Designing a Minibinder for a DUF1902 Protein

The surface the binder covers combines strands, neighbouring helices and stretches of loop on a DUF1902 domain-containing protein from Candidatus Kaiserbacteria. Every structure here is computed, and every verdict on binding is a prediction drawn from a modelled interface, not a measurement.

Target sequence: MNTFEKGTVKILLYKDTESGVWYGSALEFNLTVDGDDREVVFLELSRAIKDYIVSAREIGSAALLNQEADPDLLALWYAHSENRALATPSPYTPYLAGTESIAHG

Starting binder, 77 residues: MEEPDRREFFSDGRTITIEQDPERPSRFRIYYNSGEVEDVDVLSPEAEALKDDPDLRLVLRKMRDMYEDALEARARQ

The predicted pose of the binder on its target:
Amino acid sequence: MNTFEKGTVKILLYKDTESGVWYGSALEFNLTVDGDDREVVFLELSRAIKDYIVSAREIGSAALLNQEADPDLLALWYAHSENRALATPSPYTPYLAGTESIAHG
Amino acid sequence: MEEPDRREFFSDGRTITIEQDPERPSRFRIYYNSGEVEDVDVLSPEAEALKDDPDLRLVLRKMRDMYEDALEARARQ
Repeated sequence: MNTFEKGTVKILLYKDTESGVWYGSALEFNLTVDGDDREVVFLELSRAIKDYIVSAREIGSAALLNQEADPDLLALWYAHSENRALATPSPYTPYLAGTESIAHG
Repeated sequence: MEEPDRREFFSDGRTITIEQDPERPSRFRIYYNSGEVEDVDVLSPEAEALKDDPDLRLVLRKMRDMYEDALEARARQ
């Protein structure tokens, strides 16, 4: 369970296979950024995470840091992190799954 | 001593874990799921070799962000 000073959030960098648009999501925050360049999207996600945590702290709501993730993205995160195919095709091509620390973001 | 700042990345069947040295924040240890370990100084010219691998290129960018964040945190103290 995340607090304002401790925890982790799952991050996913992925592409809409049809459009080619890149996305970066912080799953437990339901926070998504998009763009045409995966490195830019990755860095923008990192900044957005930091800003989101600051905002959650200012609001005083730890619930904002512990949301239920989109089940399709969560499945993609686990499948990619475990190097396995999904049972059902996804419209997204995952590139990178990872974690981000709340204490440092 | 504080616990090292740590991140995990999973791409193309590879797990890459980085740990930042809390006393020397430009210094990172990279762990690969192969069991290999690599020490990197993000300020060293040798770190540029990581850019040859698209995944490690993103990891290097993240390590540099973590270094900059550590510098900012120290400046506030």

Each design makes its swaps on the template, the best binder so far. Swaps always refer to binder residues.

Problem. The starting binder has no reliable pose, so Asp55, in its second helix, has no contacts to assign. What does Asp55→Val do?

Solution. The modelled interface improves greatly, and this design becomes the template. Val55 rests against the target's Tyr95. A small hydrophobic side chain probably suits that aromatic ring better than a carboxylate, which is costly to take out of water.

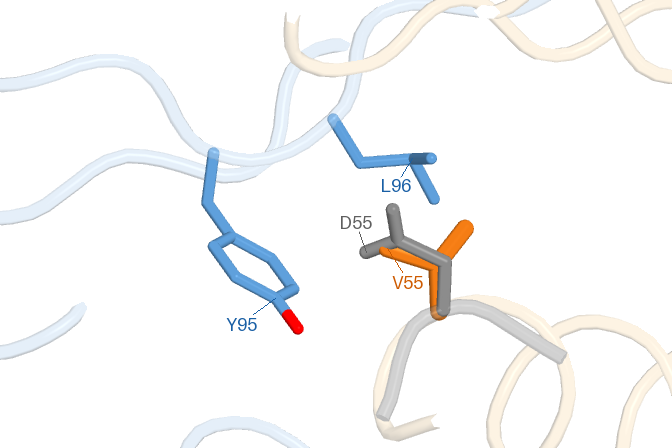
Asp55→Val beside target Tyr95 and Leu96, with the old side chain gray, the new one orange and target residues blue. In every panel, a dashed line is a polar contact in that particular model; the text follows the consensus of the predictions, so the two can differ.

Problem. Phe9, in the binder's first strand, touches target Leu96, while Leu58, in the second helix, lies against target Glu39, Phe42 and Tyr95. How does Phe9→Ile + Leu58→Arg fare?

Solution. It scores far below the template. No dependable pose remains. Arginine may be too long and polar for leucine's partly aromatic seat, though the loss of the Phe9 ring could also matter.

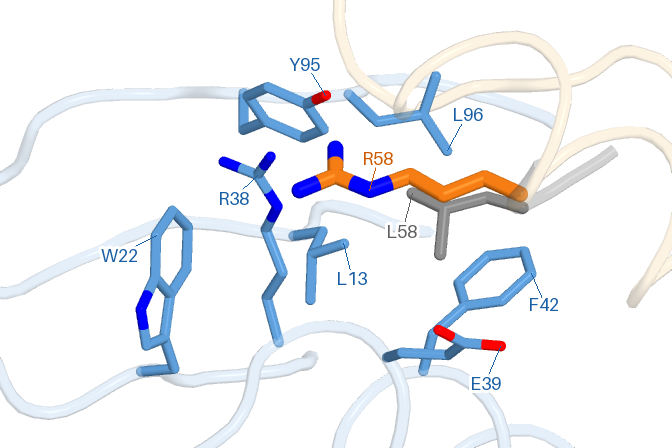
Leu58→Arg, with the variant laid onto the earlier pose, near target Glu39, Phe42 and Tyr95.

Problem. Strand residue Phe10 nestles among target Trp77, Ser81, Ala97 and Gly98, its backbone hydrogen-bonded to that of Ala97. Helix residue Lys62 touches target Phe42, hydrogen-bonds to Ser46 and forms a salt bridge with Glu100. What follows from Phe10→Asp + Lys62→Val?

Solution. The modelled interface deteriorates sharply. Asp10 keeps Ser81 and the backbone pairing and adds a backbone hydrogen bond to target His80, but loses the packing on Trp77, Ala97 and Gly98. Val62 retains only Phe42, and binder Glu8 loses a backbone bond to target Thr99. A charge in a hydrophobic niche is a plausible cause, but either swap may contribute.

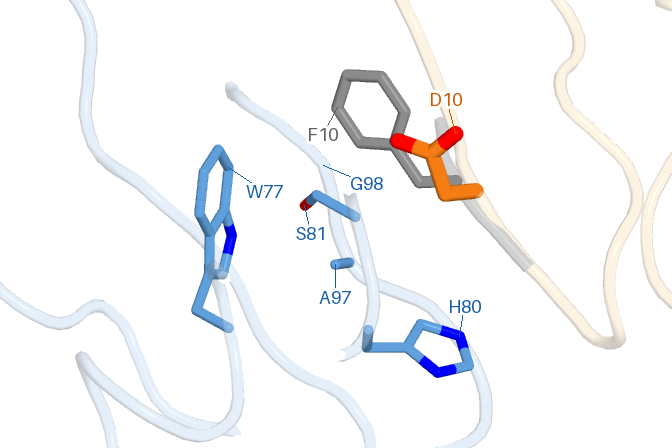
Phe10→Asp among target Trp77, His80, Ser81, Ala97 and Gly98.

Problem. Next to Phe10 and its niche, binder Ser11 hydrogen-bonds to the backbone of target Tyr95. What about Phe10→Asp + Ser11→Tyr?

Solution. This design is far inferior by the score. The pose shifts: Asp10 pairs its backbone with target Thr99, and Tyr11 reaches Ile11, Phe42, Leu96 and Glu100 of the target. Binder Arg7 gives up its salt bridge to Glu100 and ends up near the target's like-charged Lys50. Together, the swaps seem to pull the strand out of register.

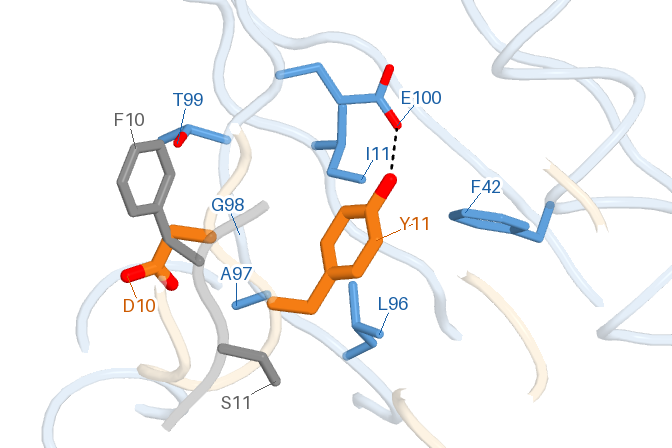
Phe10→Asp + Ser11→Tyr, with the old binder laid onto the new pose, near target Ile11, Phe42 and Leu96 through Glu100.

Problem. Binder Val55 leans on target Tyr95. How does Val55→Tyr compare?

Solution. The score falls far below the template's. Tyr55 touches target Leu96 instead of Tyr95, which suggests that the larger ring cannot fit where valine sits.

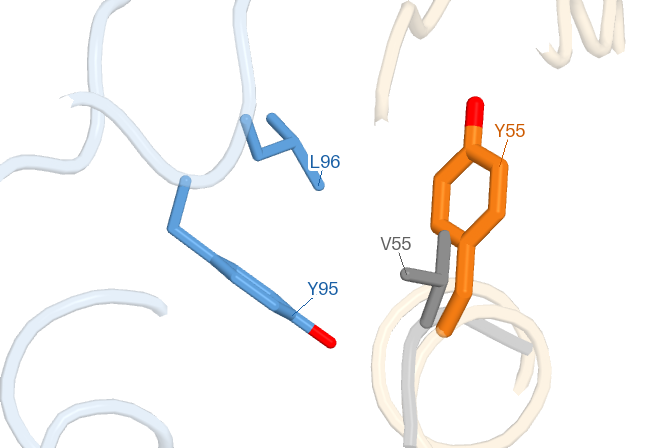
Val55→Tyr beside target Tyr95 and Leu96.

Problem. Binder Phe9 meets target Leu96, and Leu58 meets Glu39, Phe42 and Tyr95. What happens with Phe9→Trp + Leu58→Ser?

Solution. The modelled interface deteriorates severely. Again the binder has no settled placement. Serine would leave leucine's space largely empty and tryptophan could crowd the strand, but the two effects cannot be separated.

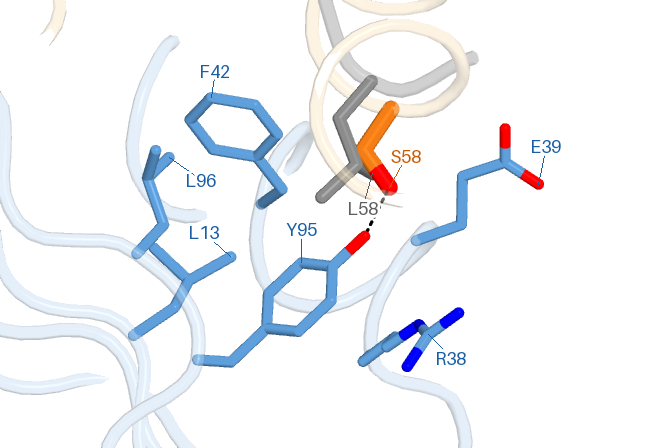
Leu58→Ser near target Arg38, Glu39, Phe42, Tyr95 and Leu96.

Problem. Arg7, in the first strand, lies along target Glu100 and Ser101 and forms a salt bridge with Glu100. Phe10 occupies the niche by target Trp77. Where does Arg7→Asn + Phe10→Met land?

Solution. It scores about level with the template, which stays. Met10 reproduces the contacts of phenylalanine, so a flexible hydrophobic chain appears to serve here. Asn7 trades the salt bridge for a hydrogen bond to the Ser101 backbone. New contacts nearby, including binder Phe9 with target Phe42, may compensate.

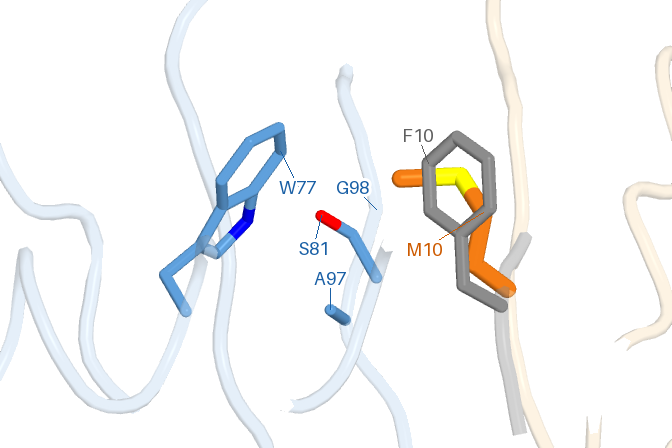
Phe10→Met among target Trp77, Ser81, Ala97 and Gly98.

Problem. Phe9 touches target Leu96, and Arg57, in the second helix, both packs against target Glu39 and pairs with its charge. What comes of Phe9→Tyr + Arg57→Leu?

Solution. The modelled interface holds steady, and the template is kept. Tyr9 stays on Leu96 and adds a hydrogen bond to target Glu100, while Leu57 touches Glu39 without a salt bridge. The gain may offset the loss, or both may matter little.

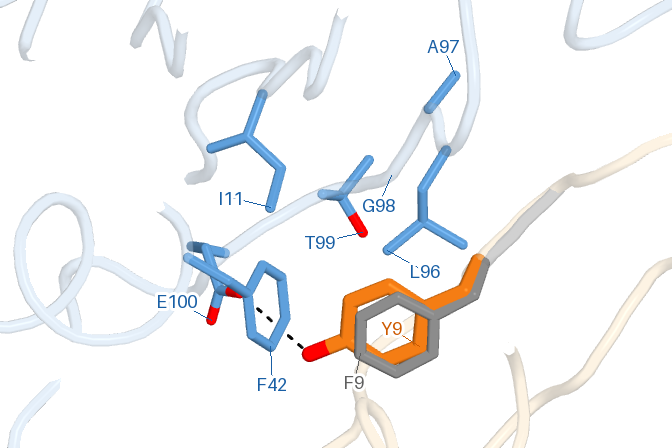
Phe9→Tyr near target Phe42, Leu96 and Glu100.

Problem. Binder loop residue Asp12 only grazes target His80 and Asn83, while Lys62 engages Phe42, Ser46 and Glu100. What is the effect of Asp12→Glu + Lys62→Glu?

Solution. By the score, it is greatly inferior. Glu12 reaches target Tyr95, but Glu62 loses the lysine's contacts and sits close to Glu100, as binder Asp65 now does too. Binder Glu8 also loses a backbone bond to target Thr99. Repulsion among the clustered acids is a likely reason, although Glu12 may share the blame.

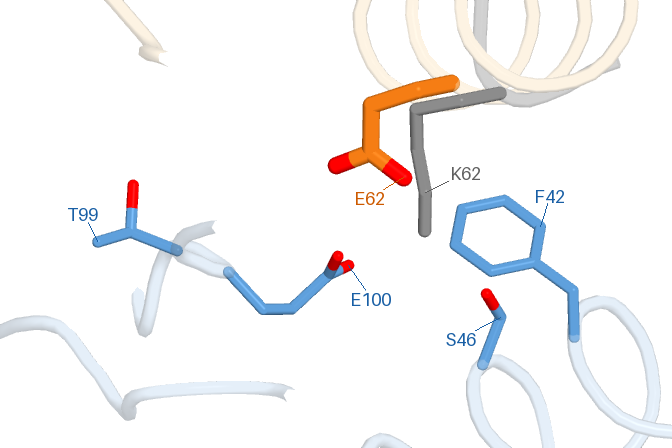
Lys62→Glu near target Phe42, Ser46, Thr99 and Glu100.

Problem. The side chain of binder Ser11 hydrogen-bonds to the target's Tyr95 backbone. What does Ser11→Ala change?

Solution. The score is essentially unchanged, and so is the template. Ala11 lacks the hydrogen bond but packs against target Leu96, apparently a fair exchange between small residues.

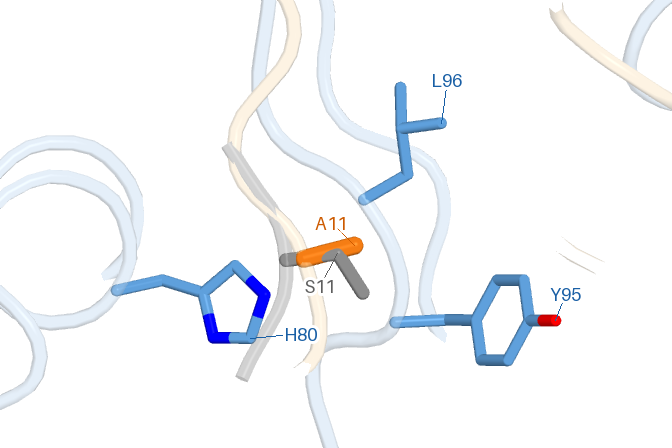
Ser11→Ala near target His80, Tyr95 and Leu96.

Problem. Binder Asp12 brushes target His80 and Asn83, and Lys62 contacts Phe42, Ser46 and Glu100. How does Asp12→Gly + Lys62→Ala turn out?

Solution. The modelled interface improves, and both swaps enter the template. Gly12 still just skims its neighbours, and Ala62 keeps only Phe42. Binder Arg7 lets go of target Ser101 but gains a hydrogen bond to the Thr99 backbone, and binder Arg61 now packs against target Glu39. The gain comes despite binder Asp65 nearing Glu100. Smaller residues may let strand and helix settle more snugly, though neither swap can be credited alone.

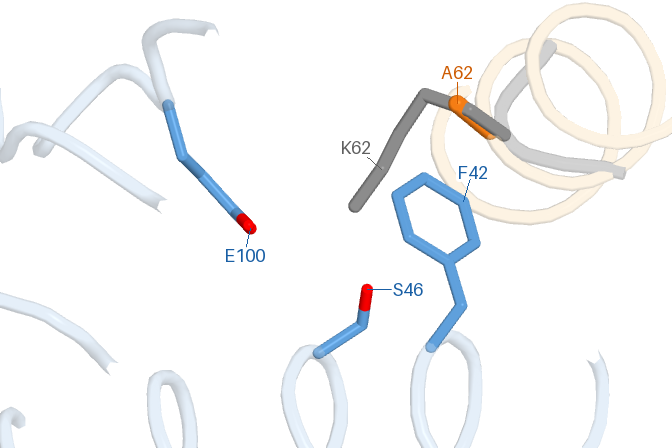
Lys62→Ala near target Phe42, Ser46 and Glu100.

Problem. Binder Arg7 now bonds to the target's Thr99 backbone, besides packing on Glu100 and forming a salt bridge with it. What does Arg7→Lys do?

Solution. It scores below the template. Lys7 preserves both interactions with Glu100 but misses Thr99. Charge alone seems insufficient: arginine's broad guanidinium group can serve both partners at once.

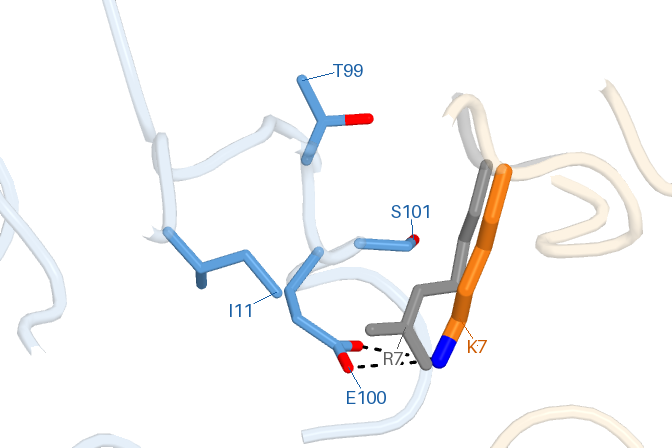
Arg7→Lys near target Thr99, Glu100 and Ser101.

Problem. Met1, at the binder's tip, has no lasting target contact, while Arg7 holds target Thr99 and Glu100. What about Met1→Thr + Arg7→Asn?

Solution. The modelled interface deteriorates. Thr1 likewise stays clear, Asn7 bonds only to the target's Ser101 backbone, and binder Arg61 loses its packing on Glu39. Position 7 is the likelier cause. The earlier design with asparagine may have escaped a penalty because its template lacked Arg7's bond to Thr99, or because Met10 came with it.

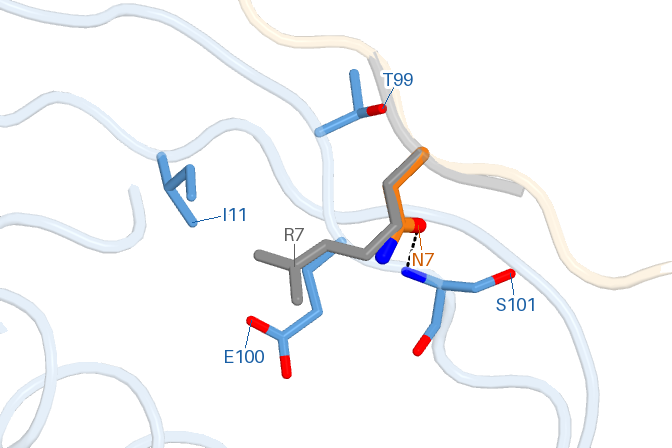
Arg7→Asn near target Ile11, Thr99, Glu100 and Ser101.

Problem. Among the binder's loop residues, Asp5 makes no consistent contact and Gly13 scarcely reaches target Asn83. What results from Asp5→Arg + Gly13→Ala?

Solution. The design roughly ties with the template and is not carried forward. Arg5 gains a salt bridge to target Glu100, plus packing and a hydrogen bond with His104. Ala13 stays marginal, and binder Gly12 adds a backbone bond to target His80. The added contacts do not explain the flat result.

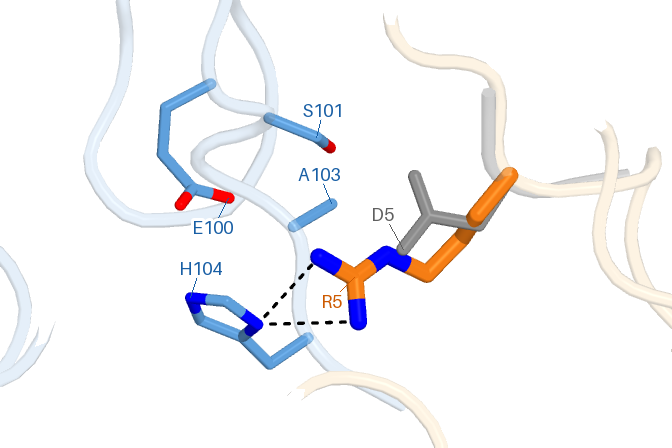
Asp5→Arg near target Glu100, Ser101, Ala103 and His104.

Problem. Binder Glu8 pairs with target Thr99 through its backbone. How does Glu8→Tyr score?

Solution. About the same as the template, which stands. Tyr8 keeps the backbone bonds, though binder Arg61 loses its packing on target Glu39. The side chain probably matters little because the main chain makes the contacts.

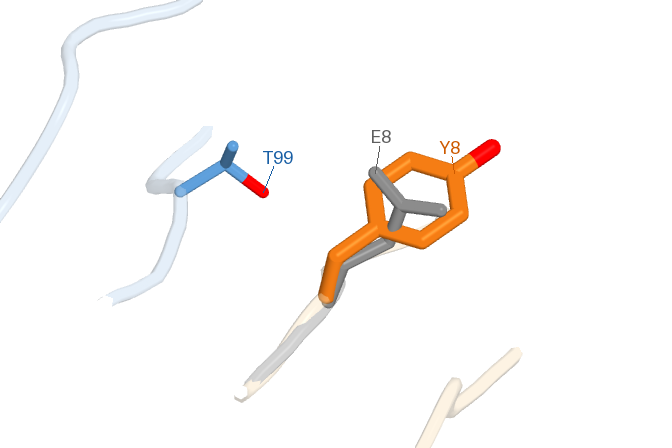
Glu8→Tyr beside target Thr99.

Problem. Binder Val55 still packs against target Tyr95. What does Val55→Ala bring?

Solution. It is inferior by the score. Ala55 offers a backbone hydrogen bond to Tyr95 in place of packing. Binder Leu58 gains target Leu96, while Arg61 loses its packing on Glu39. A lone methyl group seems too small to cover the ring.

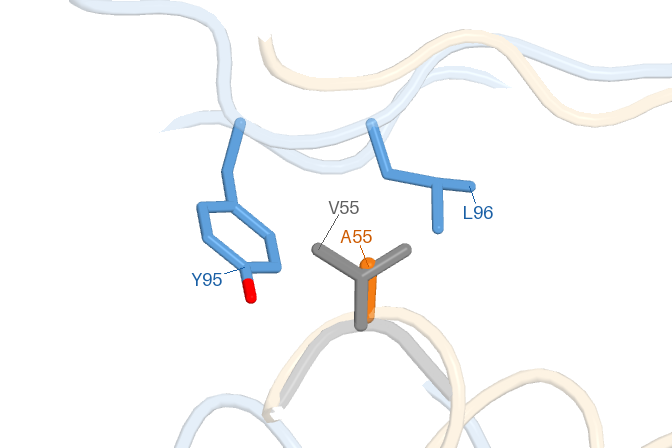
Val55→Ala beside target Tyr95 and Leu96.

The best design overall carries Asp12→Gly + Asp55→Val + Lys62→Ala. It scores far above the start, and its interface is predicted with confidence.

Final binder: MEEPDRREFFSGGRTITIEQDPERPSRFRIYYNSGEVEDVDVLSPEAEALKDDPVLRLVLRAMRDMYEDALEARARQ

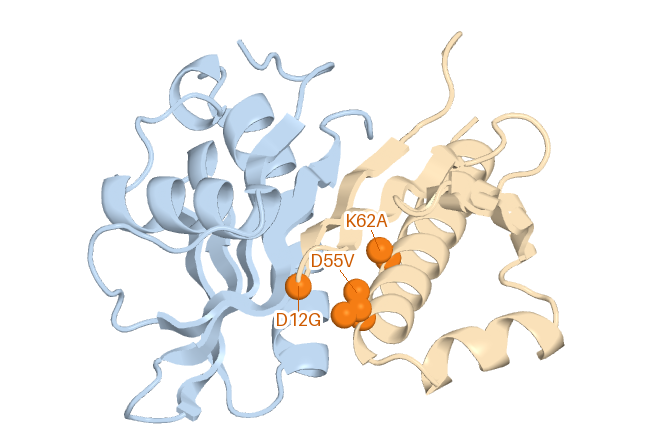
The whole final complex, with the target pale blue, the binder pale orange and side chains that differ from the start as orange spheres.

What does this target want? The predictions favor a binder strand paired with the target's backbone at Ala97 and Thr99, alongside a helix covering Glu39, Phe42 and Tyr95. On the strand, they favor arginine at 7 to join Thr99 and Glu100, phenylalanine or tyrosine at 9 against Leu96, phenylalanine or methionine at 10 beside Trp77, and a small residue at 11. Position 8 contributes mainly its backbone.

On the helix, valine at 55 has the clearest support, outscoring aspartate, alanine and tyrosine. Leucine at 58 looks worth keeping, although it is only ever swapped together with position 9. Alanine at 62 is favored in combination with glycine at 12. Salt bridges complete the modelled interface, linking binder Arg57 and Arg61 to target Glu39, and binder Asp65 and Asp69 to target Lys50.

The predictions discourage bulk or charge at 55 and, less certainly because the swaps come in pairs, aspartate at 10, polar residues at 58 and an acid at 62 facing the target's Glu100.